The target was a DUF4222 domain-containing protein from the TACK group: MPRAPQSFTVRDVIVEIVEVMEHRTFTGQREYLVAYRIRDGRFISPVAHFICRSEQEFRRRLNEVVDHYYTLKPMLRGR

The starting binder was a nanobody, numbered sequentially along the chain shown: QVQLQESGGGLVQAGGSLRLSCAASGSTSGIIRMGWYRQAPGKEREFVAGIFSDGRTSYADSVKGRFTISRDNDTVYLQMNSLKPEDTAVYYCAAIVRRRSSGSTVTSYWGQGTQVTVSS

The predicted pose of the binder on its target:
Amino acid sequence: MPRAPQSFTVRDVIVEIVEVMEHRTFTGQREYLVAYRIRDGRFISPVAHFICRSEQEFRRRLNEVVDHYYTLKPMLRGR
Amino acid sequence: QVQLQESGGGLVQAGGSLRLSCAASGSTSGIIRMGWYRQAPGKEREFVAGIFSDGRTSYADSVKGRFTISRDNDTVYLQMNSLKPEDTAVYYCAAIVRRRSSGSTVTSYWGQGTQVTVSS
Repeated sequence: MPRAPQSFTVRDVIVEIVEVMEHRTFTGQREYLVAYRIRDGRFISPVAHFICRSEQEFRRRLNEVVDHYYTLKPMLRGR
Repeated sequence: QVQLQESGGGLVQAGGSLRLSCAASGSTSGIIRMGWYRQAPGKEREFVAGIFSDGRTSYADSVKGRFTISRDNDTVYLQMNSLKPEDTAVYYCAAIVRRRSSGSTVTSYWGQGTQVTVSS
């Protein structure tokens, strides 16, 4: 699993990992709560969170949050 | 859905102590984690401490041994001891809510922040 601090370039933005926290569900299943922000040039997003259970799922979540950012970018930045 | 109210910030001399509180209200049954982040002027918001609903705690390296997070029902506390000028920041409470008991989707809620100023 990735650890904070660590950064990932996805498409044209940087996802900065603010904190990675191990968490167990009530059924005892291990998962990780990830705090991140997106840096796009001078723009820095608020800190947000996602959950993942493996390194493969972590990569999937990174792509998802970046794809979501791009759908919102025109509204947030006037494009 | 979830509202967070911080309190306990203020001005304190280096070496002193403060105790922050964060009360959660609203639809709190899905909260899986509450915690504290901080943001100093000109810097990015950073993680400070967190407590999961099962009681497990975690701390940023910069505050280990000095700060203690604790929980009483839907209120979390941050006991800050041996404060340093570099601890000066606005401290934000965060609550992480799982939308479905078996799912991996979460929503983050934030308080308005409370100022902590540590003078040398």

The target's site was mostly strand. Its nonpolar side chains M21, L33, A35, V47 and I51 lay among polar and charged ones, including E19, E22, H23, R24, E31, R37, R39 and H49. F26 and R53 sat in loops, and E57 and R61 on a helix. In the starting complex, binder F52 in CDR2 packed on M21, E22, H23 and L33, while I96 in CDR3 packed on L33 and H49. Binder R98 paired with E31, and framework residues E44, R45, F47 and W110 added an edge. The structures and the binding outcomes alike were computed, not measured, so each effect below is a prediction.

### Trial 1: I96V, S101W and S104A

Three changes were made in CDR3 of the starting binder: I96V, S101W and S104A. The predicted outcome for binding was no real change, and the template stayed as it was. V96 still packed on target L33 and H49, as I96 had. W101 lost the contact S101 had made with F26, and A104 stayed against I51 but gave up the hydrogen bond to R61. The smaller, still nonpolar V96 probably preserved that contact, but the three effects cannot be separated.

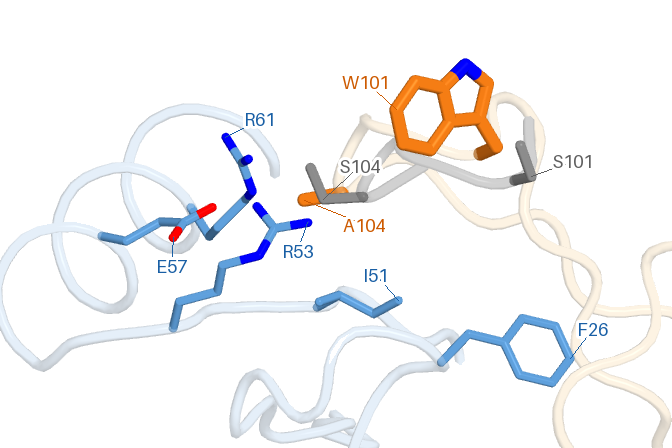
Close-up of S101W and S104A with target residues F26, I51, R53, E57 and R61; the old side chains are gray, the new ones orange and the target blue. Each close-up shows one of several predicted models, with close polar atoms joined by dashes; the description keeps to bonds found in a majority of the models.

### Trial 2: D54T and G103P

The D54T and G103P variant was predicted to bind the target more tightly than the template, and both changes were carried forward. In CDR2, D54 had made only a marginal contact with target R24, whereas T54 packed on F26. In CDR3, G103 had touched nothing steadily, and P103 came just within reach of I51. Binder S58 also gained a contact with M21, although S104 lost its packing on I51. Replacing a charged side chain with an uncharged one may have suited the aromatic F26, but the share of each change is unknown.

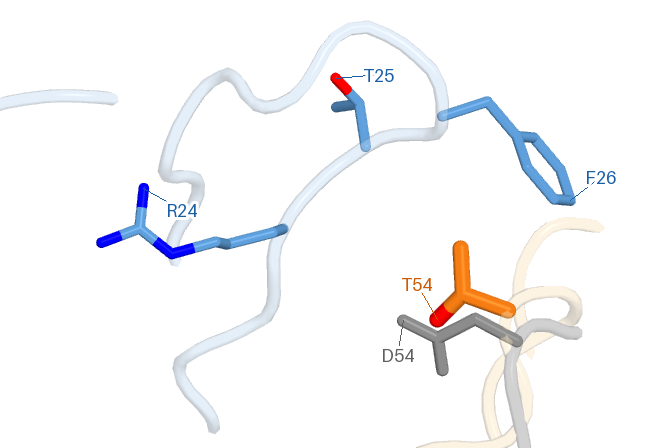
Close-up of D54T with target residues R24, T25 and F26.

### Trial 3: F52L, S53R and R56F

It would seem from the prediction that F52L, S53R and R56F, all in CDR2, left affinity for the target much lower; the template was kept. L52 still packed on M21 and H23 but lost L33. R53 had no steady contact, where S53 had brushed F26. R56 had hydrogen-bonded to the backbone of E22, and F56 only grazed M21. The loss of that polar contact, which phenylalanine's side chain cannot make, may have contributed, as may the smaller side chain at 52.

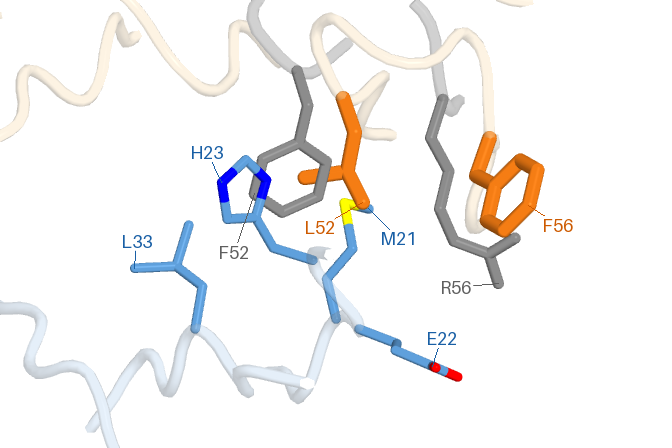
Close-up of F52L and R56F with target residues M21, E22, H23 and L33.

### Trial 4: T54A, I96G and S104T

Against the template, T54A, I96G and S104T were predicted to leave the binder far poorer, and none was kept. T54 had packed on target F26, I96 on L33 and H49, and S104 had hydrogen-bonded to R61. The model gave no reliable placement for the variant, so its new contacts could not be read. Glycine has no side chain with which to replace I96's packing, which may be part of the reason.

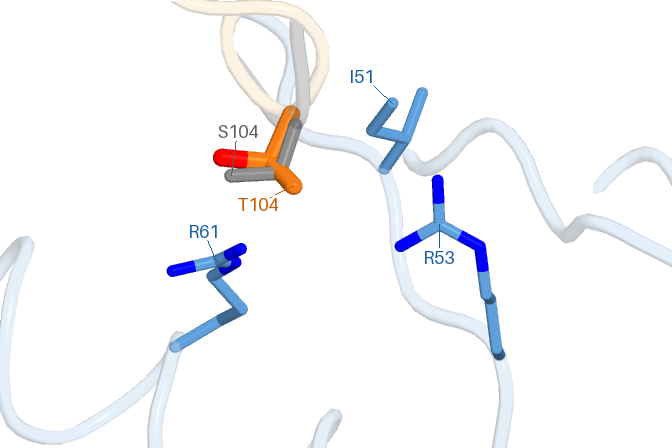
Close-up of S104T, with the variant laid onto the earlier design's pose, and target residues I51, R53 and R61.

### Trial 5: R33Q, F52I and I96L

The modelled result suggested that R33Q, F52I and I96L, versus the template, greatly loosened binding to the target. The template stood. In CDR1, R33 had formed a salt bridge with target E19 and packed on M21 and L33; F52 had covered M21, H23 and L33, and I96 had covered L33 and H49. No dependable pose was found for the variant. Glutamine carries no charge to pair with E19, and isoleucine is not aromatic, but the contacts cannot show which change mattered.

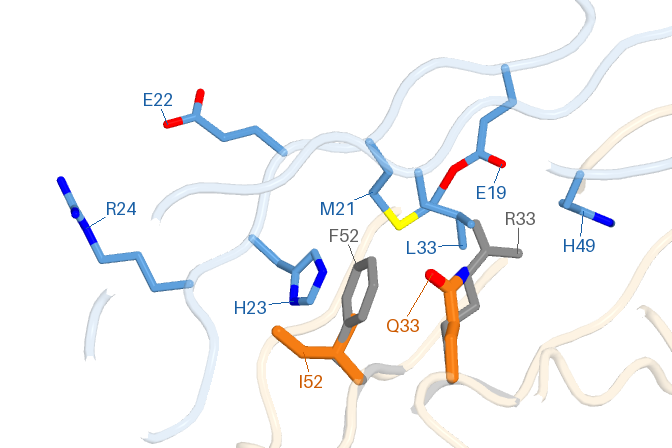
Close-up of R33Q and F52I, with the variant laid onto the earlier design's pose, and target residues E19, M21, E22, H23, R24, L33 and H49.

### Trial 6: F52Y, S58L and S108V

Three changes were made to the binder: F52Y and S58L in CDR2, and S108V in CDR3. The predicted outcome was a large decline, and the template was retained. F52 and S58 had both packed on target M21, and S108 had hydrogen-bonded to H49. The variant's position could not be modelled with confidence. Valine's nonpolar side chain could not have replaced the bond to H49, which is one possible reason among the three changes.

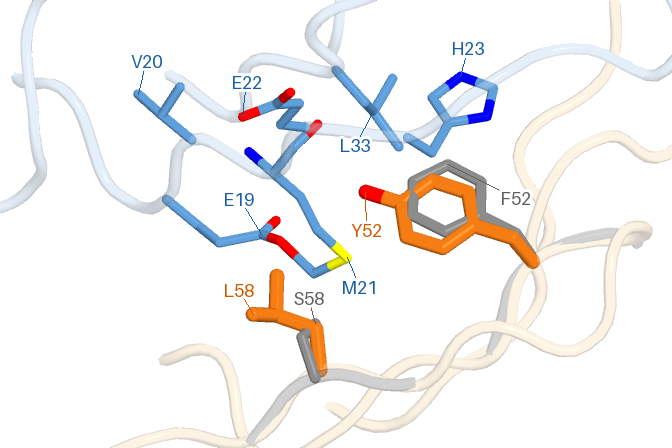
Close-up of F52Y and S58L, with the variant laid onto the earlier design's pose, and target residues E19, V20, M21, E22, H23 and L33.

### Trial 7: F52W and R98K

The F52W and R98K variant was predicted to bind the target less tightly than the template, by a plain margin, and was set aside. W52 kept F52's contacts with M21, H23 and L33 and added E22. In CDR3, K98 kept the salt bridge with E31 and gained packing on I51. Elsewhere, R33 lost its salt bridge with E19, S58 lost M21, and binder E44 came close to target E16, a like charge. These side losses may have outweighed the gains, though the contacts do not settle it.

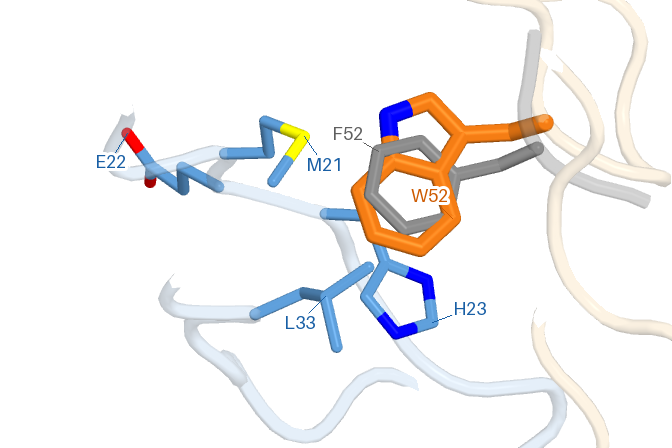
Close-up of F52W with target residues M21, E22, H23 and L33.

### Trial 8: R33Y, S53Y and P103Y

It would seem from the prediction that R33Y, S53Y and P103Y left affinity for the target higher, and all three entered the template. In CDR1, Y33 kept R33's packing on M21 and L33 but not the salt bridge with E19. In CDR2, Y53 touched F26 as lightly as S53 had. In CDR3, P103 had only skimmed I51, whereas Y103 packed on R53 and hydrogen-bonded to E57. Tyrosine's size and polar hydroxyl plausibly helped at 103, despite the loss of E44's salt bridge with R39 and S58's contact with M21.

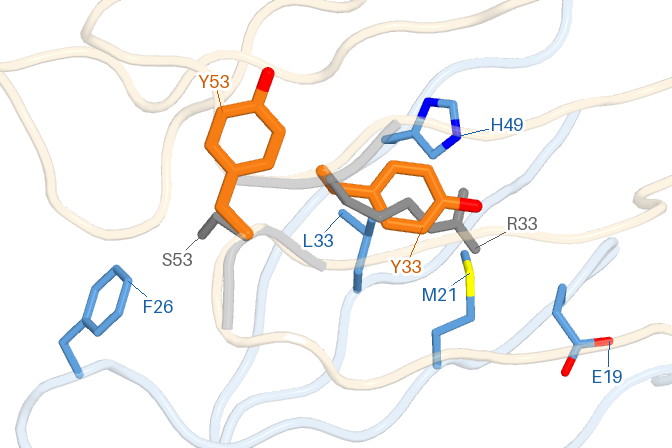
Close-up of R33Y and S53Y with target residues E19, M21, F26, L33 and H49.

### Trial 9: F52Y, S104K and S108K

Against the template, F52Y, S104K and S108K were predicted to leave a far poorer binder, and the template was unchanged. F52 had packed on M21, H23 and L33, while S104 and S108 in CDR3 had hydrogen-bonded to R61 and H49. The variant had no trustworthy pose. Lysine at 104 would have put a positive charge where the partner was the like-charged R61, a possible cause that the combined changes leave untested.

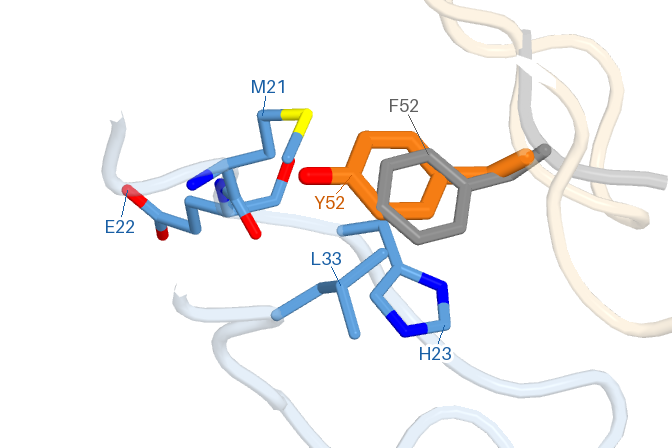
Close-up of F52Y, with the variant laid onto the earlier design's pose, and target residues M21, E22, H23 and L33.

### Trial 10: Y53S, S104T and S108D

The modelled complex suggested that Y53S, S104T and S108D, versus the template, tightened binding to the target, and all three were carried forward. S53 grazed F26 just as Y53 had. T104 packed on R61 and hydrogen-bonded to it through its backbone. D108 kept the hydrogen bond to H49, added one to the backbone of H49, and packed on A48. Aspartate's charged, polar side chain may have suited H49, but the gain belongs to the three changes together.

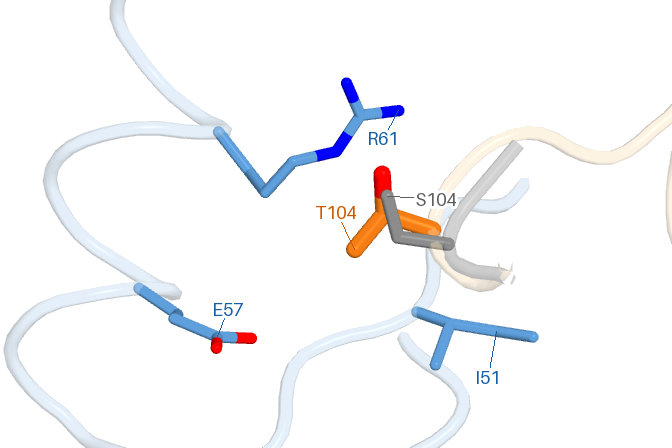
Close-up of S104T with target residues I51, E57 and R61.

### Trial 11: I96P and D108F

Two changes were made in CDR3: I96P and D108F. The predicted outcome was a large decline, and neither was kept. I96 had packed on L33 and H49, and D108 had held H49 through hydrogen bonds while packing on A48. No firm placement emerged for the variant. Phenylalanine's side chain cannot form D108's hydrogen bonds, a likely though unisolated part of the loss.

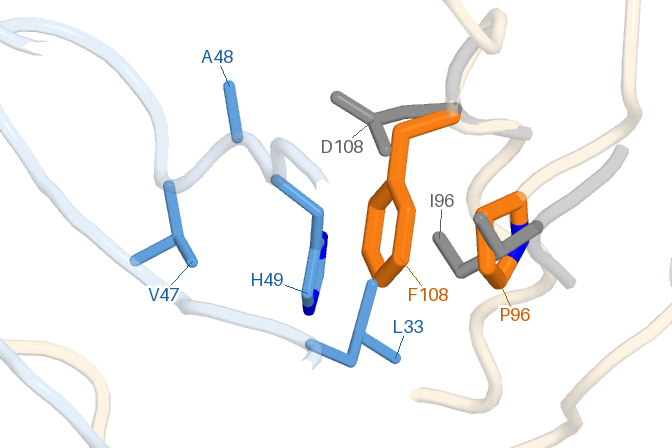
Close-up of I96P and D108F, with the variant laid onto the earlier design's pose, and target residues L33, V47, A48 and H49.

### Trial 12: F52L and D108S

The F52L and D108S variant was predicted to bind far less tightly than the template, which remained in place. L52 kept M21 and H23 but lost L33. S108 kept one hydrogen bond to H49 but lost the bond to its backbone and the packing on A48. F47 also left M21, and T54 left T25, while S58 gained a hydrogen bond to E19. Leucine's smaller, non-aromatic side chain may have filled the site less well.

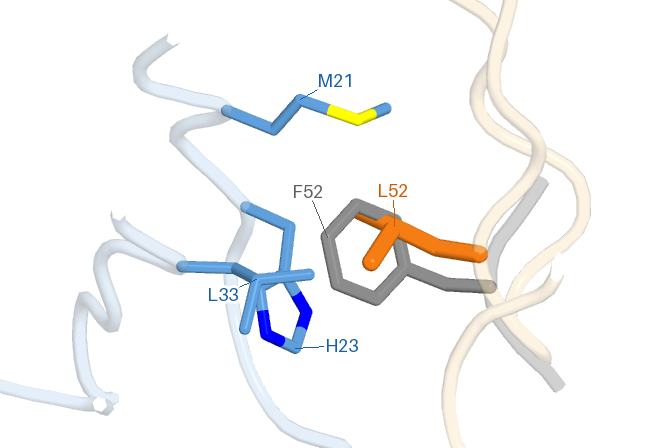
Close-up of F52L with target residues M21, H23 and L33.

### Trial 13: Y33W, F52L and Y103R

It would seem from the prediction that Y33W, F52L and Y103R left affinity much lower, and the template was kept. W33 held the same contacts as Y33, with M21 and L33. L52 retained only H23. Y103 had packed on R53 and E57 and hydrogen-bonded to E57; R103 instead sat near target R60. That meeting of like charges was probably unfavorable, though T54 also lost T25 and F26.

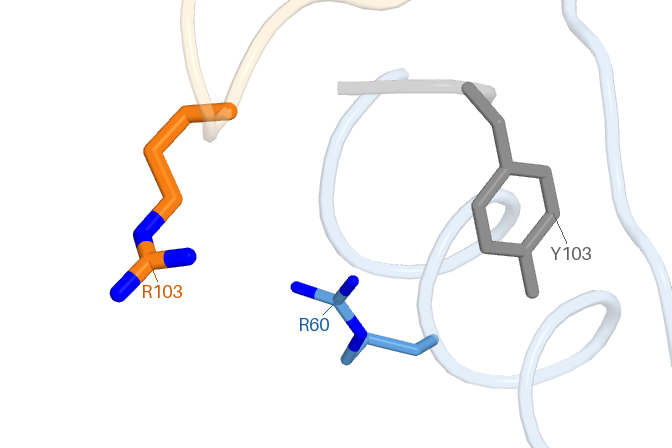
Close-up of Y103R, with the old binder laid onto the new pose, and target residue R60.

### Trial 14: S58E and R98N

Against the template, S58E in CDR2 and R98N in CDR3 were predicted to leave the binder far poorer, and both were dropped. S58 had packed on M21, whereas E58 merely neared V18. R98 had formed a salt bridge with E31; N98 packed on I51 instead. The whole pose shifted, and Y103 lost R53 and E57. Asparagine is uncharged and could not keep the pairing with E31, which may explain part of the result.

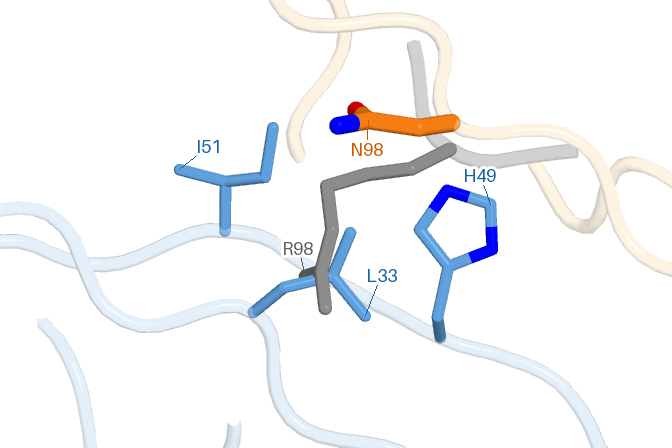
Close-up of R98N, with the old binder laid onto the new pose, and target residues L33, H49 and I51.

### Trial 15: F52I and T54M

The modelled complex suggested that F52I and T54M, both in CDR2, greatly loosened binding versus the template, which stood. I52 kept M21 and H23 but lost L33. T54 had packed on T25 and F26, and M54 made only slight contact with R24. New contacts from I32 to I51 and from S58 to E19 did not offset this in the prediction. The loss of an aromatic side chain at 52 was a plausible contributor.

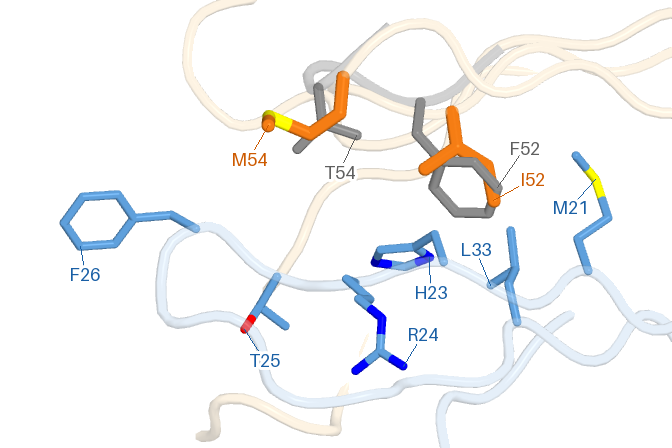
Close-up of F52I and T54M with target residues M21, H23, R24, T25, F26 and L33.

### Trial 16: F52L, Y103P and D108L

Three changes were made to the binder: F52L, Y103P and D108L. The predicted outcome was a large decline, and none was adopted. F52 had packed on M21, H23 and L33, Y103 had engaged R53 and E57, and D108 had held H49 and A48. The variant's pose was too uncertain to read. Proline and leucine side chains cannot form the hydrogen bonds made by Y103 and D108, so lost polar contacts are a reasonable inference.

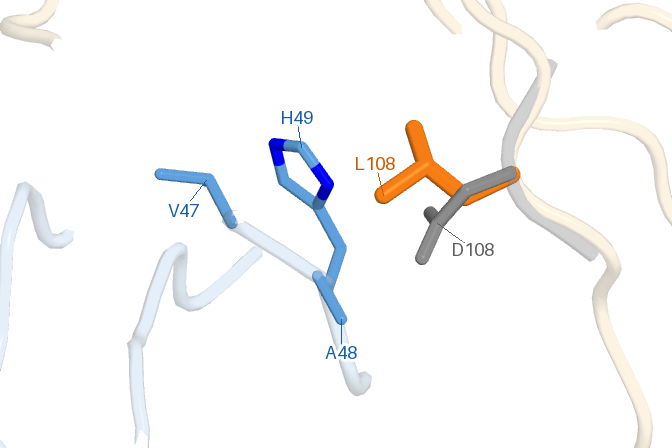
Close-up of D108L, with the variant laid onto the earlier design's pose, and target residues V47, A48 and H49.

### The final design and what the target wants

The best design was the template set in trial 10. It differed from the start by R33Y, D54T, G103Y, S104T and S108D, and was predicted to bind far better than the start: QVQLQESGGGLVQAGGSLRLSCAASGSTSGIIYMGWYRQAPGKEREFVAGIFSTGRTSYADSVKGRFTISRDNDTVYLQMNSLKPEDTAVYYCAAIVRRRSSYTTVTDYWGQGTQVTVSS

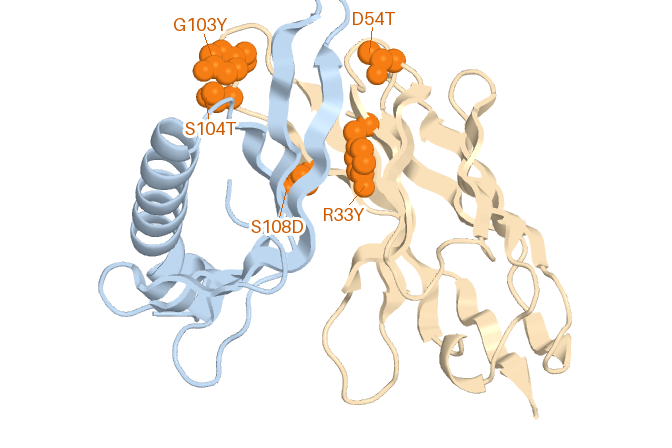
The whole final complex, with the target pale blue, the binder pale orange and the side chains that differ from the start shown as orange spheres.

The predictions favored an aromatic center in CDR2. F52 covered M21, H23 and L33, and every variant carrying leucine, isoleucine, tyrosine or tryptophan there fared worse, though always alongside other changes. Beside it, Y33 packed on M21 and L33, and I96 on L33 and H49. Valine at 96 was tolerated in a mixed variant, while glycine, leucine and proline appeared only in poor ones.

At the rim, the predictions favored polar or charged side chains matched to their partners: R98 for E31, Y103 for E57 and R53, and D108 for H49. Nonpolar residues or lysine at 108, and arginine or a return to proline at 103, came only with declines. A small T54 suited T25 and F26, and S58 did better in these trials than leucine or glutamate. T104 was less clear, since it appeared in both a poor variant and the best one.

What the predictions advise against is trimming F52, giving up the charge pairing with E31, placing positive charge near R60 or R61, and replacing the polar contacts to H49 with nonpolar side chains. Because changes were always made together, these remain leads to test one at a time.